Side-chain edits in a nanobody designed against an ice-binding protein

The starting design is a nanobody (VHH) directed at an ice-binding protein, and the modelling cannot say with confidence how it sits on that target. All structures here are computed, and every statement about binding comes from a prediction rather than a measurement.

The target sequence, possibly one domain of the protein: MLSHSVLSLGSLLLALNFHGADSATTPLVDENPRPVVLLGTAGDFAILTKTGVTTTGVTDVTGDMGTSPIAAAALTGFSLTIDSTNTFSLSTHVTGKLFAASYTSPTPSKMTTAISDLVTACKDAAGRVNPDVLDLGAGTIDGLTLAPGLYKWGSSVDFTKLTFKGKDLAQGADPVWILQVTGDLIVGAGAIVTLTNGALAKNIFWQVAGSTTLHTTAAMKGIILCAKSIVFQTGSSLNGKALAQTAVTLDATTIKDVKDATIVKV

The starting nanobody: QWQLVESGGGLVQAGGSLRLSCTASGFTISTFDMGWYRQTAGNEREWVAFIDREGIALYADSVKGRFTISRDNAKNTVYLQMNSLKPEDTAVYYCAAFDRADVEFSWGQGTPVTVSS

This is the structural model for those sequences.
Amino acid sequence: MLSHSVLSLGSLLLALNFHGADSATTPLVDENPRPVVLLGTAGDFAILTKTGVTTTGVTDVTGDMGTSPIAAAALTGFSLTIDSTNTFSLSTHVTGKLFAASYTSPTPSKMTTAISDLVTACKDAAGRVNPDVLDLGAGTIDGLTLAPGLYKWGSSVDFTKLTFKGKDLAQGADPVWILQVTGDLIVGAGAIVTLTNGALAKNIFWQVAGSTTLHTTAAMKGIILCAKSIVFQTGSSLNGKALAQTAVTLDATTIKDVKDATIVKV
Amino acid sequence: QWQLVESGGGLVQAGGSLRLSCTASGFTISTFDMGWYRQTAGNEREWVAFIDREGIALYADSVKGRFTISRDNAKNTVYLQMNSLKPEDTAVYYCAAFDRADVEFSWGQGTPVTVSS
Repeated sequence: MLSHSVLSLGSLLLALNFHGADSATTPLVDENPRPVVLLGTAGDFAILTKTGVTTTGVTDVTGDMGTSPIAAAALTGFSLTIDSTNTFSLSTHVTGKLFAASYTSPTPSKMTTAISDLVTACKDAAGRVNPDVLDLGAGTIDGLTLAPGLYKWGSSVDFTKLTFKGKDLAQGADPVWILQVTGDLIVGAGAIVTLTNGALAKNIFWQVAGSTTLHTTAAMKGIILCAKSIVFQTGSSLNGKALAQTAVTLDATTIKDVKDATIVKV
Repeated sequence: QWQLVESGGGLVQAGGSLRLSCTASGFTISTFDMGWYRQTAGNEREWVAFIDREGIALYADSVKGRFTISRDNAKNTVYLQMNSLKPEDTAVYYCAAFDRADVEFSWGQGTPVTVSS
């Protein structure tokens, strides 16, 4: 049972583990990654919400989206065209399908399962224990490079530049980041997320107990598991998933799901 | 193979103007969103302006009303017209191309701009 120091970074003069302790320098252990957060059927969606999805402007989503238990009327600004089966809709803003609880079987049960899996994934991510890093930067992480592992903040987190740098892991496993944010996640205007050395967006999990905001033109990566809303301001983008237990708002937003989407052009 | 080459930087007095150009080679900008970022020594790269592939432009608050981004897809070039320059506009300016399909940026090498007081 190895535990990292729970020392809070951002303290004034605390002699951090930087002074001769194992954690003050480059990790010496070749470790297995933290287990991914299993999304179940929530993983089939680029956008999944309980209370709706609203878009304005020229939004472009590649991947499926859905909302439940709210009805399709809460998919606003998409100019929906329901399929002849009445099980999903299409939109010129979306390369993929839009599902809602009000559509014809089997869509209602599909959406109930997806939402249940989202709640389970959020609970899993929030319940991961023994963080490798606690309160990094006191929640302001601009310009930092994050090694794989479990991060926890007792606060909100904000940044305008962030790098995820992977590492070689046992058996060729992909590196994993699990980022537990107790407050809000604030991705600043023009923000850039850089992935290096084997980092993949599908293996970056943001567990946000508050709300998430991507400010104007912010370019985000990863899977956002948000207990409240996710707001995309004008021109913002995500390579990943926006999975919210309330709503998602889009404004001239670009979202690309982290799995291969079946592209159907009408 | 893909390249973005910035030009038009230099030394200018406060209140002056410069026009930056960014020409792409190895790809066509017509399907890309384009932007300008700037960086001062010891600081993070800062977003300045953005123009989507349909010509909708967005600006950082610090440059609104002074800077204008434009694109000429036929010349494979994006421009940044910088007016009413201030000493705090001194930076290395980088052109960026954003591929919506992959949600990735391609960067130029930068062009330095110095605004003297």

Residues are numbered sequentially along each chain, not by an antibody convention. Each round makes one edit to the reference, meaning the best design so far, and is judged against it.

Round 1 makes Asp102→Thr in CDR3, and predicted affinity increases. The nanobody now has a defined pose, with Thr102 just brushing the target's Lys256. So faint a contact explains little. Shedding the negative charge may be what helps, although one would not expect that beside a lysine. Thr102 is carried forward.

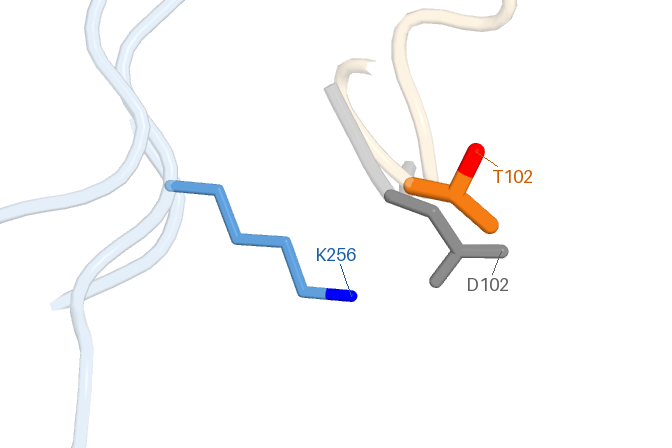
Asp102→Thr near the target's Lys256, with the old side chain in gray, the new one in orange and target residues in blue. The close-ups each come from a single predicted structure, whose polar contacts are dashed; a bond that most other predictions lack is treated as absent in the text.

Round 2 tries Leu58→Phe in CDR2, which is predicted to weaken binding greatly. The leucine rests against the target's Thr216 and Thr234, whereas with phenylalanine the nanobody can no longer be placed reliably. Threonine methyl groups offer a modest nonpolar surface, which probably accommodates leucine better than a larger, rigid ring. Leu58 stays.

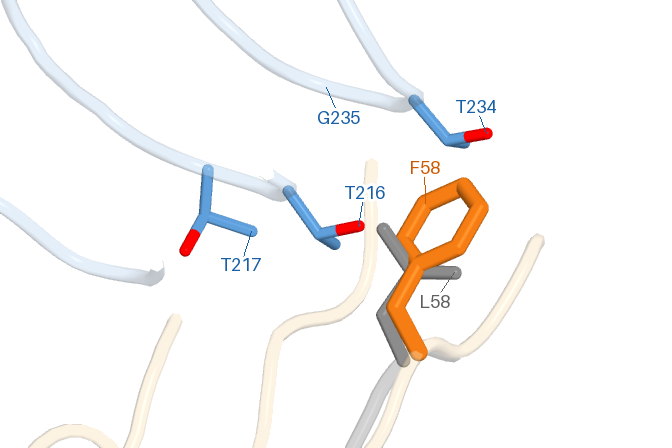
Leu58→Phe with the target's Thr216, Thr217, Thr234 and Gly235.

In round 3, Glu104→Leu in CDR3 gives a far poorer predicted binder. The glutamate forms a salt bridge with the target's Lys221. Leucine cannot pair with that charge, and the whole pose becomes uncertain, suggesting that the bridge helps to locate the loop in this reference. The edit is dropped.

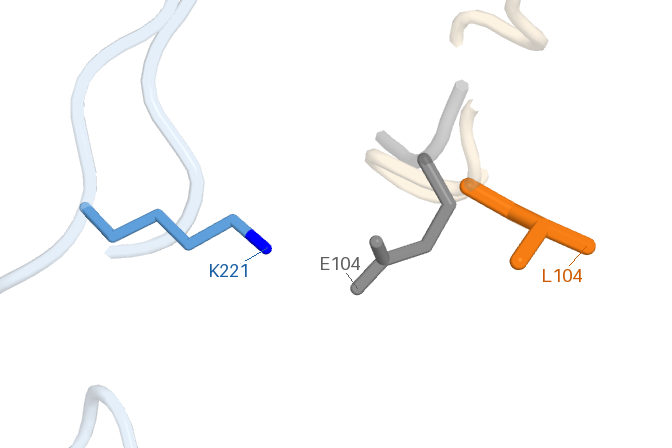
Glu104→Leu, laid onto the earlier design's pose, with the target's Lys221.

Round 4 changes the neighboring residue, Val103→Gln, and the modelled interaction gets much weaker. Valine lies against Asn239 and Lys256 on the target's strands, while the glutamine variant has no dependable placement. Those partners have polar tips, but a compact hydrophobic group can nestle against their carbon stems, and a longer, flexible amide may fit poorly there. The reference keeps Val103.

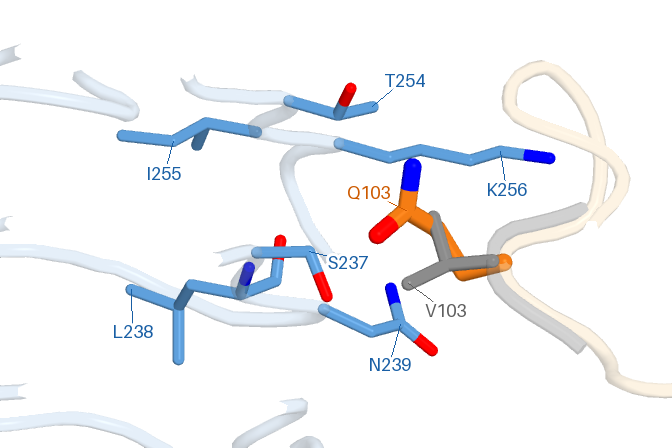
Val103→Gln, laid onto the earlier design's pose, with target residues including Asn239, Thr254 and Lys256.

Round 5 brings Ile56→Arg in CDR2, which is computed to be favorable. Isoleucine has no consistent partner on the target, but arginine lies along Thr234 and forms a salt bridge with Asp251. Its reach and positive charge seem well matched to this spot. Elsewhere, the binder's Phe50 gains contact with the target's Gly235, and the binder's Glu54 with the target's Val58. Arg56 joins the reference.

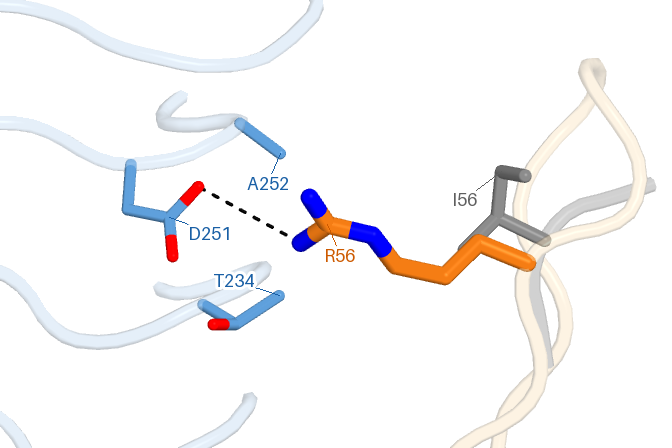
Ile56→Arg with the target's Thr234, Asp251 and Ala252.

With Glu54→Met in CDR2, in round 6, predicted affinity decreases. Both side chains lean on the target's Val58, and the binder's Arg100 even gains a hydrogen bond to the target's Thr254, so the contacts do not account for the loss. Methionine looks a natural partner for valine, but the acidic group may be worth more than a greasier surface. Glu54 is retained.

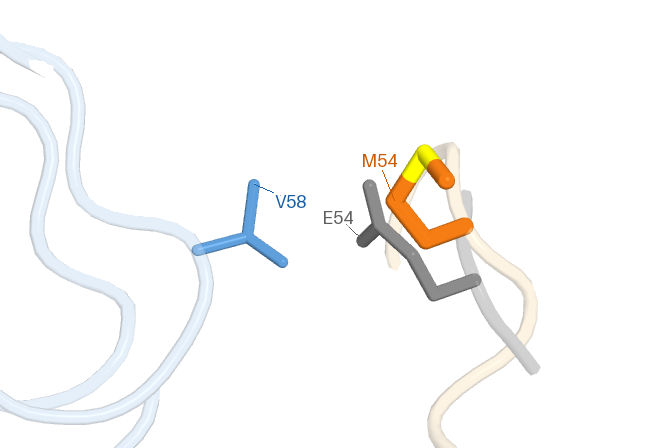
Glu54→Met beside the target's Val58.

Round 7 tests Glu54→Gln, and the variant is a poorer predicted binder. Contact with the target's Val58 dwindles, and the binder's Arg56 comes off the target's Thr234, although the bond from Arg100 to Thr254 appears again. Glutamine is close to glutamate in size and shape, so both neutral replacements point toward a role for the charge, perhaps in organizing the binder's nearby basic side chains. The reference is unchanged.

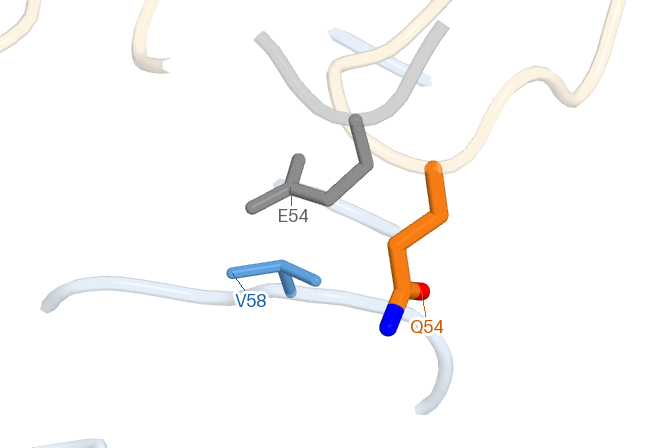
Glu54→Gln beside the target's Val58.

Round 8, Leu58→Gly, is computed to be unfavorable. Removing the side chain gives up its contact with the target's Thr216 and Thr234. The binder's framework Tyr37 also loses touch with the target's Ile192, as Arg56 does with Thr234. Taken with the phenylalanine result, this suggests a space that needs filling by something of about leucine's size, though glycine may also loosen the backbone. Leucine remains.

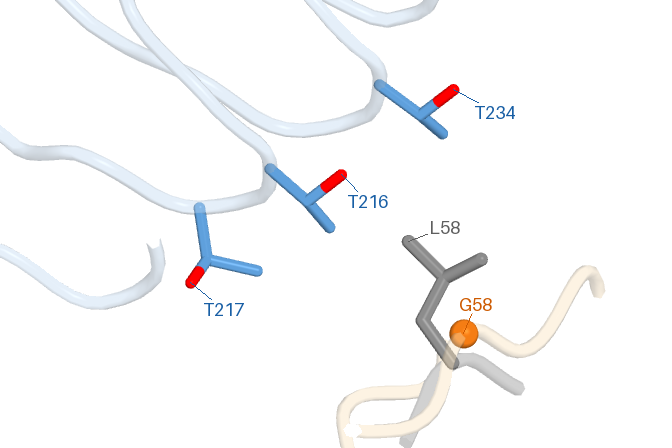
Leu58→Gly with the target's Thr216, Thr217 and Thr234.

Round 9 makes Arg100→Met in CDR3, and predicted affinity decreases sharply. Arginine hydrogen-bonds to the backbone of the target's Val58 and lies across Thr254; with methionine, no convincing arrangement of the complex emerges. Methionine keeps a long, flexible chain but has neither the charge nor the hydrogen-bond donors, so the guanidinium group is probably what matters. Arg100 is kept.

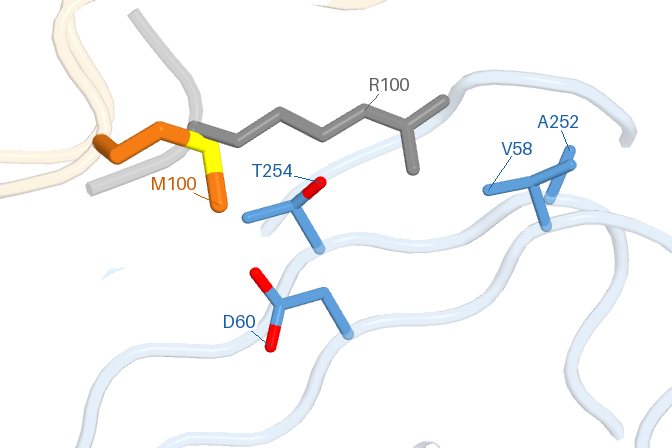
Arg100→Met with the target's Val58, Asp60, Ala252 and Thr254.

In round 10, Arg53→Lys in CDR2 is predicted to strengthen binding. Arginine only grazes the target's Val58, whereas lysine forms a salt bridge with Asp60. The charge is the same, so the advantage is likely geometric, with the shorter side chain and smaller tip better placed to meet the carboxylate. The binder's framework Trp47 loses contact with the target's Thr216, but the variant still becomes the reference.

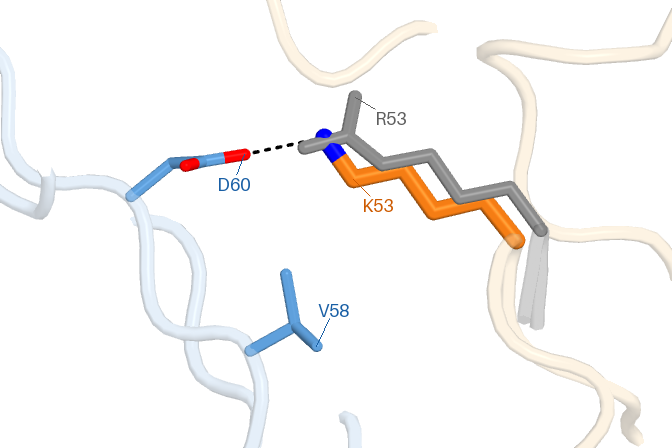
Arg53→Lys with the target's Val58 and Asp60.

Round 11 introduces Asp52→Ile, also in CDR2, and the modelled interaction gets much stronger. Aspartate makes no lasting contact, and isoleucine only skims the target's Thr234, Gly235 and Ala252. The binder's Trp47 regains the target's Thr216, while its Tyr37 loses a hydrogen bond to the backbone of the target's Gly190. These small shifts hardly explain so large a gain. One plausible reading is that an unpaired carboxylate is costly to shield from water at the interface, and a nonpolar side chain removes that cost. Ile52 is adopted.

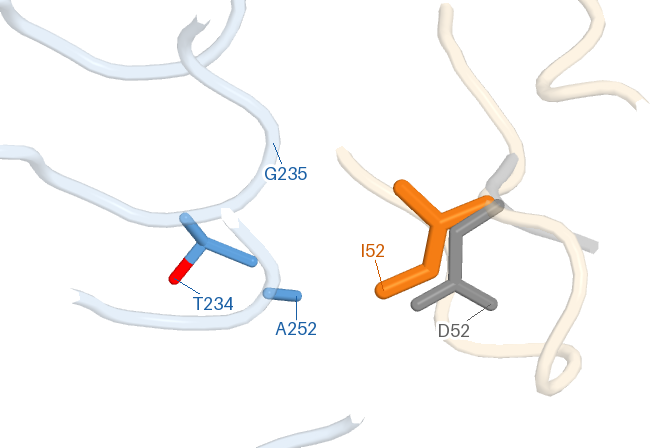
Asp52→Ile with the target's Thr234, Gly235 and Ala252.

Round 12 tries Thr102→Gln, and predicted affinity is essentially unchanged. Glutamine, like threonine, makes only glancing contact with the target's Lys256. That two neutral residues of different shape do about equally well supports the idea that removing aspartate is what counts here. The reference keeps threonine.

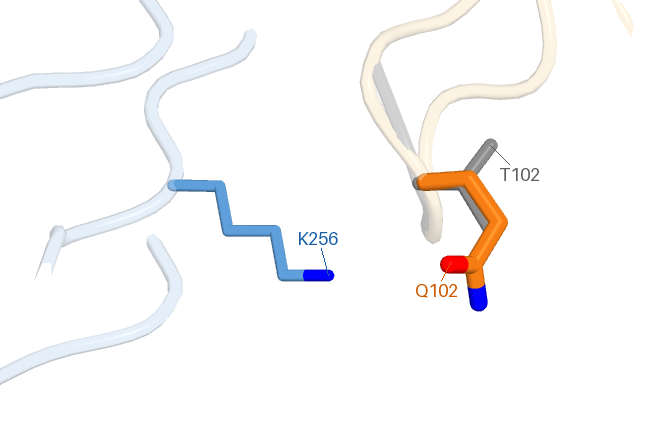
Thr102→Gln near the target's Lys256.

In round 13, Ala101→Asp in CDR3 is predicted to weaken binding. Either residue uses its backbone to hydrogen-bond to the target's Lys256, but the binder's Phe98 no longer rests on the target's Thr254. The new carboxylate finds no partner and may unsettle the loop, echoing the poor showing of aspartate at position 102. Ala101 stays.

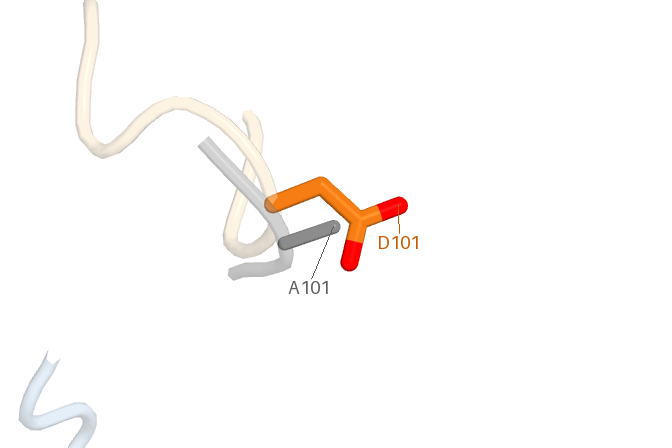
Ala101→Asp, with no target residue close enough to be drawn.

Round 14 makes Val103→Ile, giving a poorer predicted binder. Isoleucine keeps valine's contacts with the target's Asn239 and Lys256 and also reaches Thr254, so no lost contact explains the result. The space may simply be snug enough that an extra carbon is unwelcome. The edit is set aside.

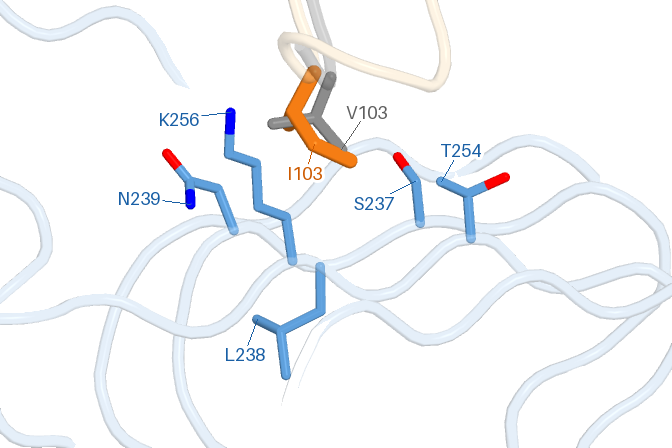
Val103→Ile with the target's Ser237, Leu238, Asn239, Thr254 and Lys256.

Round 15, Val103→Tyr, is computed to be strongly unfavorable. Tyrosine spreads beyond valine's partners onto the target's Ser237, Leu238 and Thr254, and hydrogen-bonds to the backbone of Thr254, Ile255 and Lys256. Its own backbone bonds to the target's Lys221, and the binder's Tyr37 recovers its bond to Gly190. Against that, the binder's Lys53 loses its salt bridge to Asp60, Phe98 leaves Thr254, and Arg100 lets go of the Val58 backbone. The ring appears to gain local contacts by displacing the rest of the interface. Valine, smaller than each of its replacements, is retained.

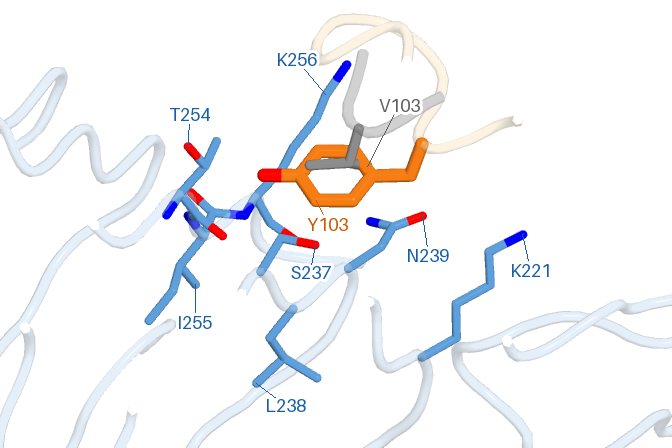
Val103→Tyr with the target's Lys221, Ser237 to Asn239, and Thr254 to Lys256.

Round 16 makes Glu54→Asp, and the variant is a better predicted binder. In the current reference, glutamate both touches the target's Val58 and hydrogen-bonds to its backbone. Aspartate keeps the packing without that bond, while the binder's Arg100 gains hydrogen bonds to the target's Thr254 and the backbone of Ala252. The Thr254 bond also appears with methionine and glutamine, so it cannot be the whole explanation. Keeping the negative charge on a shorter side chain may let Arg100 settle more fully. Asp54 is carried forward.

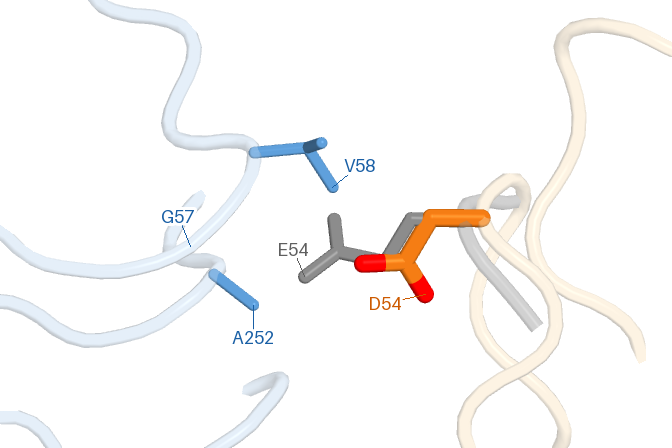
Glu54→Asp with the target's Gly57, Val58 and Ala252.

The best design of the series combines Asp52→Ile, Arg53→Lys, Glu54→Asp, Ile56→Arg and Asp102→Thr. It is a far better predicted binder than the start, and its interface is modelled with confidence.

Its sequence: QWQLVESGGGLVQAGGSLRLSCTASGFTISTFDMGWYRQTAGNEREWVAFIIKDGRALYADSVKGRFTISRDNAKNTVYLQMNSLKPEDTAVYYCAAFDRATVEFSWGQGTPVTVSS

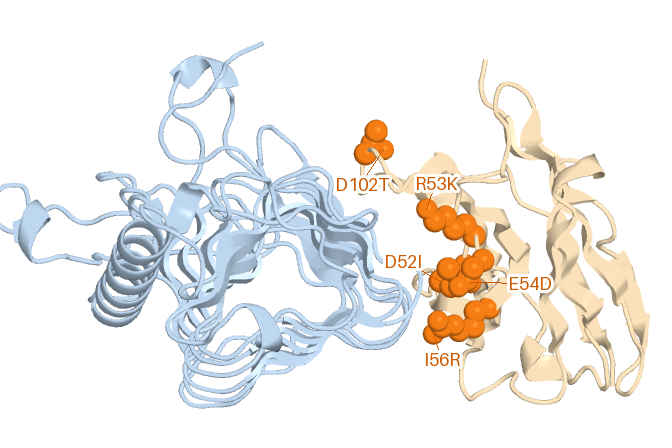
The whole final complex, with the target in pale blue, the binder in pale orange and the side chains that differ from the start as orange spheres.

Against this target, the predictions favor well-placed positive charges facing its aspartates. The binder's Lys53 and Arg100 both pair with the target's Asp60, and Arg56 pairs with Asp251. Arg100 also hydrogen-bonds to the target's Val58, Ala252 and Thr254, work that methionine cannot do. Acidic residues are favored selectively: a short one at binder position 54, and glutamate over leucine at 104, although its earlier bridge to the target's Lys221 is not among the final contacts. Aspartate is best avoided at 52, 101 and 102, where isoleucine, alanine and a neutral polar residue, respectively, fare better.

For packing, the predictions favor aliphatic side chains of closely matched size, with Leu58 on the target's Thr216, Thr217 and Thr234, and Val103 against its Asn239 and Lys256. Around them, the binder's Tyr37, Phe105 and Trp107 gather on the target's Ile192, Trp47 and Phe50 meet its Thr217, and Phe98 covers its Ser237 and Thr254, though no round tests these aromatic residues. The changes to avoid are a ring or an empty space at position 58, and a side chain larger than valine at 103, even one that touches more of the target.